Mutations of a minibinder against a branched-chain amino acid transport protein

The target is the ATP-binding protein of a branched-chain amino acid transport system from Actinomycetes, and the binder is a 70-residue minibinder.

Target sequence: MDTALLVEQFSVWRGRSEIVRSIDLTIPGGSLVALVGSNGAGKTTFIEGVLGILPTRATRFELFGEDVRGRKPWDLVNGGLVVVPQERRLFPAMTVEENLDIVQTKGAKAGGARFSRDELYDLFPRLQERATNFAGTLSGGERSMLAIARGLALQPRLLILDEPSLGLAPVVIDSIMATIREISATGLSILLVEQNVHQALSMSSWAHVLDAGAVIASESSDDLRDSPLLESGYLGAVPTGEEKGVG

Starting binder sequence: MSLTEEEKEKLYQKFSKQYYKYLISEGLDGPVGDPEFKAMLRKAFDLAVKHGIVDLEELVDGVKNFWALI

The site combines hydrophobic target residues, including W74, F91, M94 and I102, with the charged K72, R89 and E98. The binder meets it through its second and third helices and adjoining loops. All structures and binding effects described here are computed estimates, plausible but unmeasured. Each variant is compared with the working design, the best so far, which is initially the starting sequence.

1. Modeling suggests that, upon mutation of V to I at position 63, N to D at position 65 and I to D at position 70, the binder loses much of its affinity. Originally, V63 and N65 lie against target F91 and R89 respectively, and the terminal I70 against target W74 and L154. The variant cannot be placed reliably. A charge beside that last hydrophobic pair may be costly, but no mutation is tested alone.

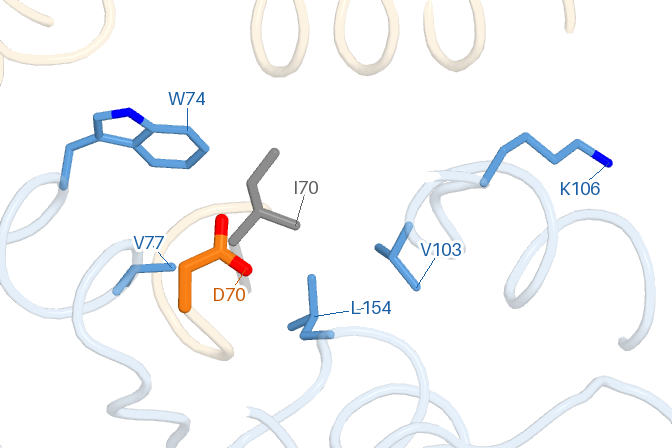
I to D at position 70, with the old side chain gray, the new orange and target residues, including W74, K106 and L154, blue. Throughout, dashed lines are the polar contacts of just the one model drawn; a bond that most other predictions lack is treated as absent in the text.

2. The variant with P to I at position 31, E to P at position 36 and K to A at position 50 shows sharply reduced predicted binding. In the working design, loop residue P31 touches target W74, while in helix 2, E36 hydrogen-bonds to the target G107 backbone and K50 forms a salt bridge with target E98. No dependable complex emerges. Alanine cannot keep that bridge, and proline may disturb the helix.

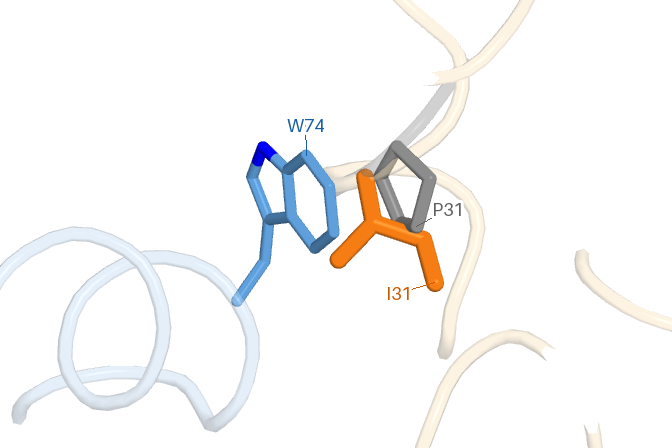
P to I at position 31 beside target W74, with the variant superimposed on the earlier pose.

3. The variant with D to Y at position 29 and L to F at position 69 is predicted to be a far weaker binder than the working design. Of these loop residues, D29 pairs with target K72, and L69 rests against target P85, R89 and R150. The new arrangement is uncertain, so the lost charge and a poorly fitting ring are only possible explanations.

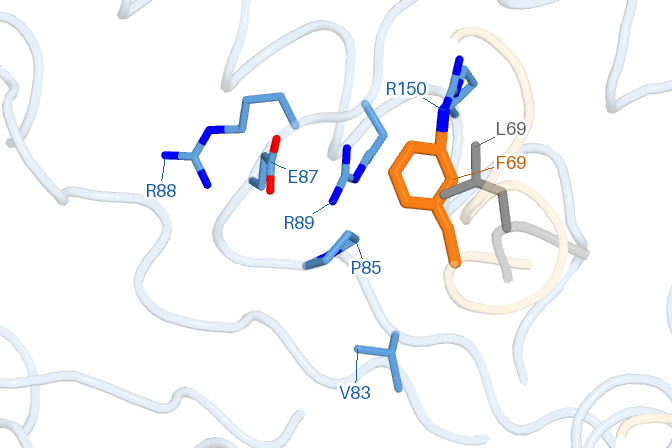
L to F at position 69 among target V83, P85, R89 and R150.

4. Mutating F to Y at position 37, A to G at position 48 and H to L at position 51 seems to hurt predicted binding severely. Along helix 2, F37 originally meets target W74, A48 grazes target M94, and H51 lies against target F134 and hydrogen-bonds to target E98. Leucine cannot make that bond and glycine may loosen the helix, although there is no trustworthy pose in which to check.

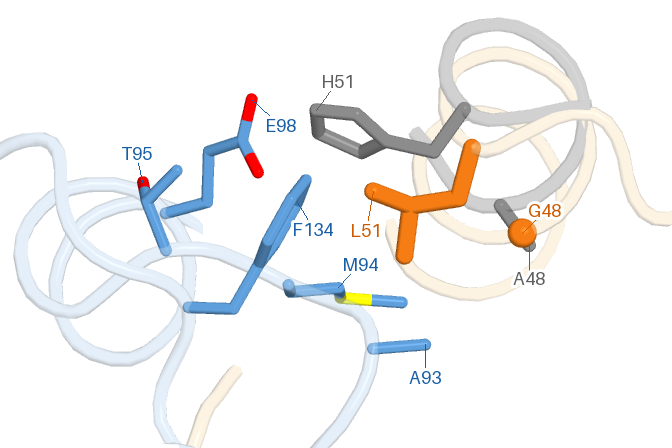
H to L at position 51 and A to G at position 48, overlaid on the earlier pose near target M94, E98 and F134.

5. Modeling suggests that, with F to S at position 37 and L to E at position 69, the binder suffers a large loss of affinity. F37 had covered part of target W74, and L69 had adjoined target P85, R89 and R150. The variant's placement is unresolved. Both mutations remove hydrophobic surface, a loss that any attraction between glutamate and the arginines apparently fails to offset.

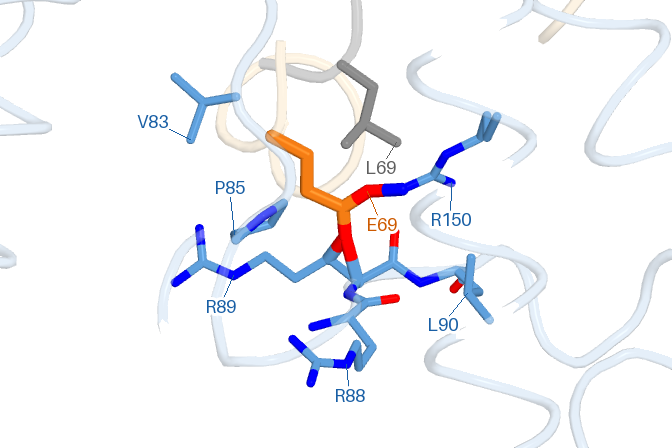
L to E at position 69 near target P85, R89 and R150.

6. The variant with D to P at position 34 and I to V at position 53 shows reduced computed binding. Both are loop positions. Proline keeps the aspartate's contact with target W74, while valine loses a marginal one with target A93. Binder M40 and W67 gain packing against target V103 and W74 respectively, so the contacts do not readily explain the decline.

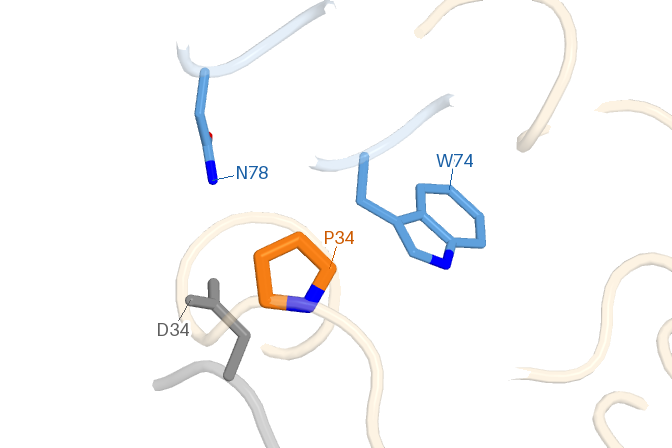
D to P at position 34 beside target W74 and N78.

7. The variant with L to H at position 47 and N to Y at position 65 is expected to be a weaker binder than the working design. Histidine retains leucine's contacts with target M94, E98 and I102 and adds a hydrogen bond to target D101, while tyrosine stays against target R89. Helix 2 also gains contacts elsewhere. The cost of placing a polar ring in a largely hydrophobic patch may outweigh these additions.

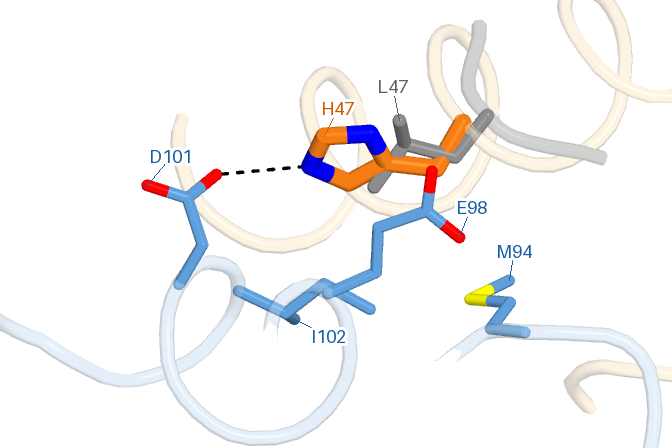
L to H at position 47 among target M94, E98, D101 and I102.

8. Changing P to I at position 31 and E to S at position 36 seems to hurt modeled binding. Isoleucine still touches target W74, but binder F37 no longer does. Position 36 exchanges its hydrogen bond to the target G107 backbone for contact with target K106. Either loss could contribute, even though binder L69 now reaches target V103.

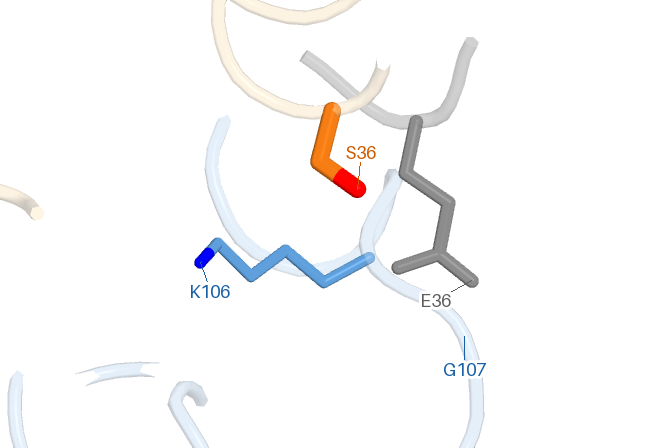
E to S at position 36 beside target K106 and G107.

9. Modeling suggests that, upon mutation of N to L at position 65 and I to F at position 70, the binder loses affinity. Leucine remains against target R89. Phenylalanine preserves the contact with target W74 and the backbone hydrogen bond to target K106, but leans on that lysine instead of target L154. The branched isoleucine may fit this hydrophobic spot better than a flat ring.

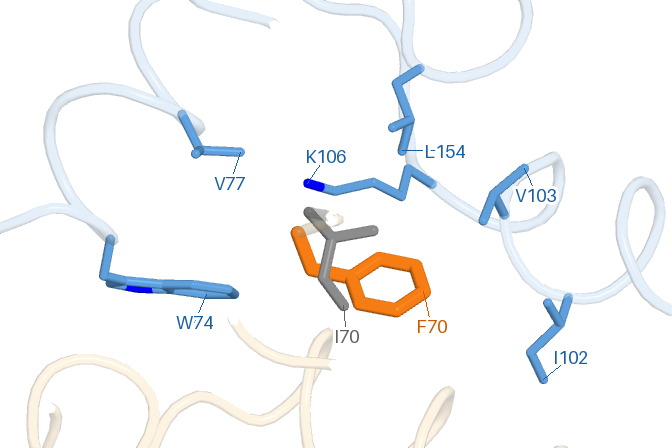
I to F at position 70 among target W74, K106 and L154.

10. The variant with D to I at position 34, M to W at position 40 and N to Q at position 65 shows greatly reduced predicted binding. Beforehand, D34 contacts target W74, M40 contacts target I102 and K106, and N65 contacts target R89. Without a credible pose for the variant, the loss cannot be traced to any one of them. The starting sequence remains the working design.

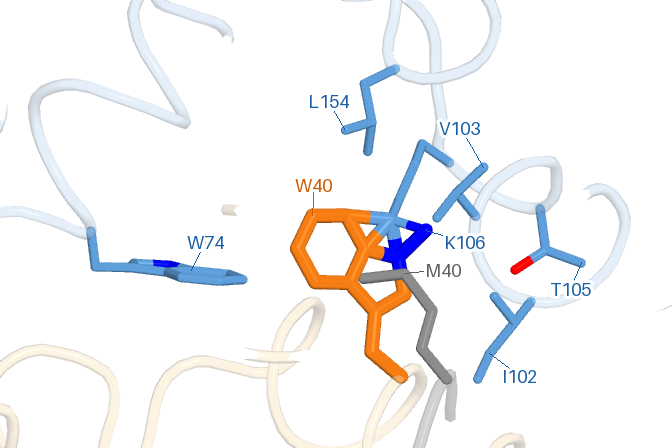
M to W at position 40 near target W74, I102 and K106.

11. The variant with P to Y at position 31 and A to F at position 44 is predicted to be a far stronger binder than the working design. In helix 2, alanine scarcely reached target M94 and I102, whereas phenylalanine presses against both and against target F91. Tyrosine keeps position 31 on target W74, although binder D34, F37 and I70 lose touch with that ring. Binder K43 gains a hydrogen bond to the target D101 backbone. Filling a hydrophobic gap at position 44 is a plausible explanation, but tyrosine may contribute. Both mutations are carried forward.

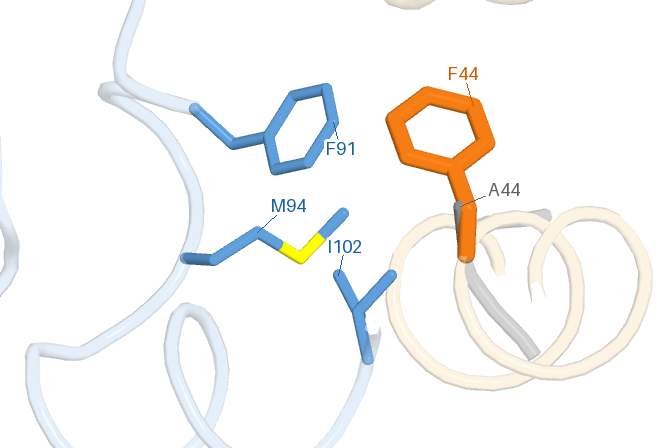
A to F at position 44 among target F91, M94 and I102.

12. Mutating E to T at position 36 and W to F at position 67 seems to help predicted binding. Glutamate had been resting on target T105, which threonine only brushes. In helix 3, position 67 shifts from target I53 to target I102. The smaller ring may thus consolidate the hydrophobic cluster that includes binder F44, though its effect is not separated from the threonine's. Both mutations enter the working design.

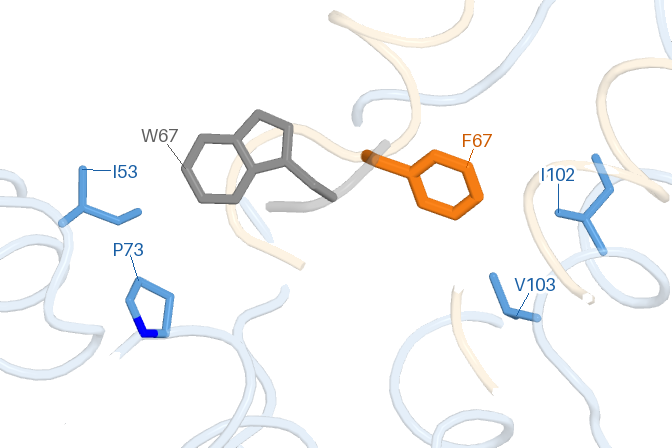
W to F at position 67 with target I53, P73, I102 and V103.

13. Modeling suggests that, with M to W at position 40 and K to N at position 43, the binder retains about the same affinity. Methionine lay against target I102, V103 and T105; tryptophan meets target W74, V103 and L154 and hydrogen-bonds to T105. Asparagine keeps lysine's contact with target I102 and bonds to its backbone. Binder D34 and T36 engage target W74, while binder F66 leaves target V103. Gains and losses may cancel, and neither mutation is kept.

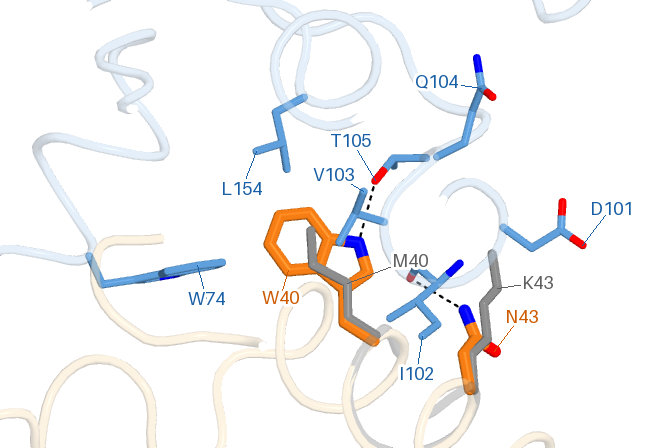
M to W at position 40 and K to N at position 43 near target W74, I102, V103 and T105.

14. The variant with A to S at position 68 and L to A at position 69 shows reduced modeled binding. In the binder's tail, A68 had rested on target R89 and L69 on target L51, but both replacements merely skim R89. Alanine is probably too short to supply leucine's hydrophobic contact. The working design is unchanged.

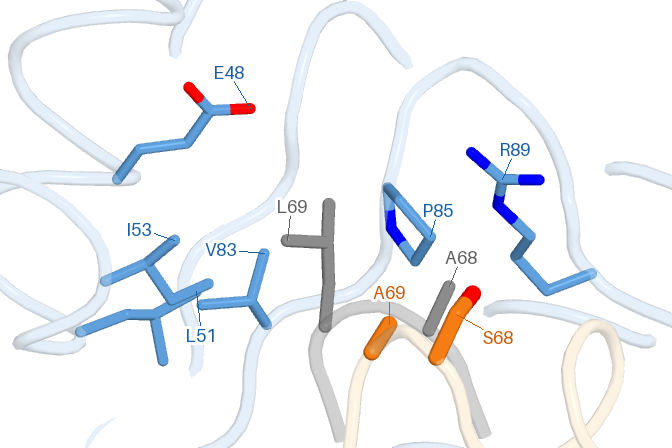
L to A at position 69 and A to S at position 68 near target L51, P85 and R89.

15. The variant with L to R at position 28, Y to H at position 31 and N to D at position 65 is expected to be a stronger binder than the working design. Positions 28 and 31 stay against target P73 and W74 respectively, while aspartate turns a hydrogen bond with target R89 into a salt bridge. Binder D29 and the G27 backbone also engage target K72, and binder D34 hydrogen-bonds to target W74. Better polar pairing may underlie the gain, and all three mutations are kept. D65 also appeared in variant 1, which suggests that the loss there arose from its companion mutations or the different background.

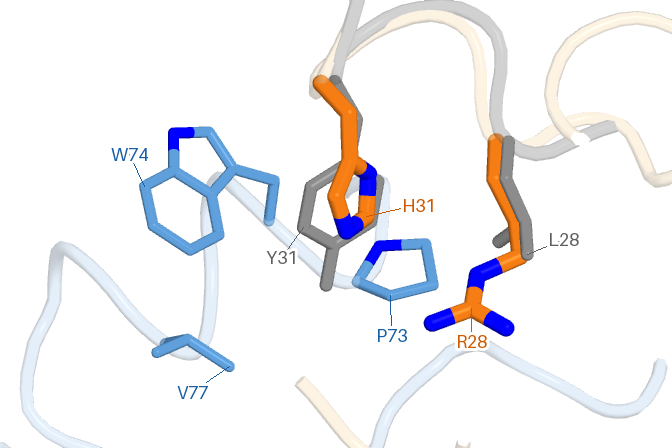
Y to H at position 31 and L to R at position 28 beside target P73, W74 and V77.

16. Changing G to S at position 62 and L to Y at position 69 seems to matter little for predicted binding. Serine in helix 3 settles against target F91, which glycine hardly reached. Tyrosine keeps leucine's contacts with target L51, V83 and P85, extends to target I53 and hydrogen-bonds to target E48. In a possible offset, binder G27 loses its bond to target K72 and binder I70 parts from target W74. Neither mutation is retained.

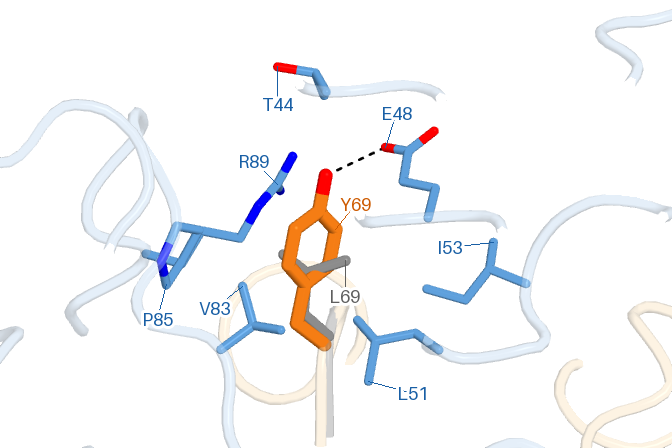
L to Y at position 69 among target E48, L51, I53, V83 and P85.

17. Modeling suggests that, upon mutation of D to G at position 34 and F to L at position 44, the binder loses affinity. Glycine gives up aspartate's packing and hydrogen bond with target W74 and may make the loop more flexible. Leucine still reaches target F91, M94 and I102, but may fill the space less fully than phenylalanine. Either could account for the loss, and neither is kept.

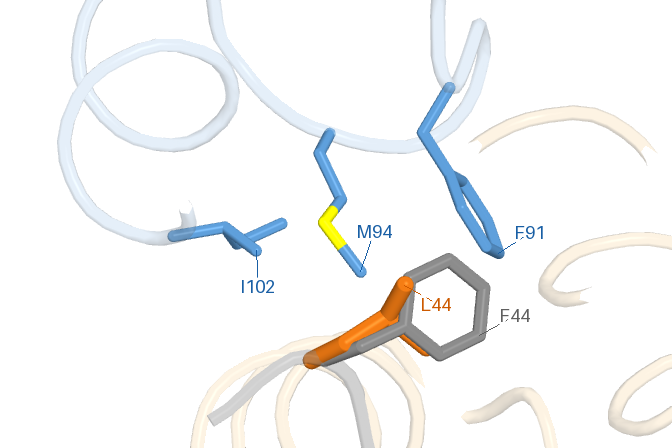
F to L at position 44 among target F91, M94 and I102.

The best design overall is variant 15, which has a confidently modeled interface and is predicted to bind far better than the start. It differs from the start in carrying R28, H31, T36, F44, D65 and F67.

Final binder sequence: MSLTEEEKEKLYQKFSKQYYKYLISEGRDGHVGDPTFKAMLRKFFDLAVKHGIVDLEELVDGVKDFFALI

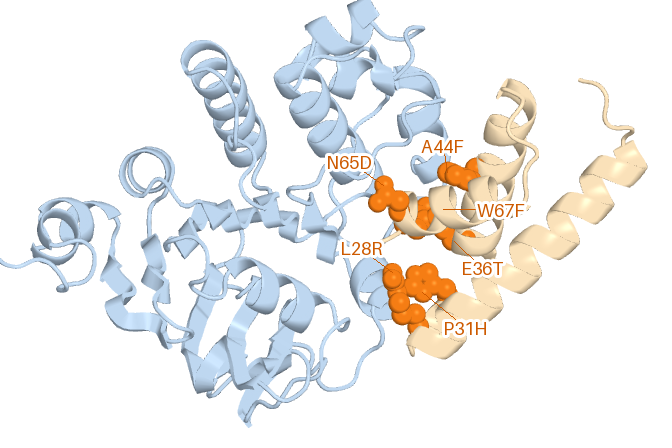
The final complex, with the target pale blue, the binder pale orange and side chains that differ from the start as orange spheres.

The predictions favor a binder that covers target F91, M94 and I102 with hydrophobic side chains: phenylalanine at positions 44, 66 and 67, leucine at 47 and methionine at 40, where tryptophan is tolerated in one setting. In the tail, they favor leucine or possibly tyrosine at 69, against target L51, V83 and P85, and isoleucine at 70, against target W74 and L154. Target W74 is also met by binder H31, D34, T36 and F37, which offer both packing and hydrogen bonding.

Around this core, the favored design complements the target's charges, with D29 facing target K72, D65 facing target R89, and K50 and H51 facing target E98. Because the mutations come in groups, preferences at single positions remain inferences. With that limit, the predictions argue against removing those polar partners, replacing D34 or F37, shrinking the side chains at 44 or 69, and placing histidine at 47 or acidic residues at 69 or 70.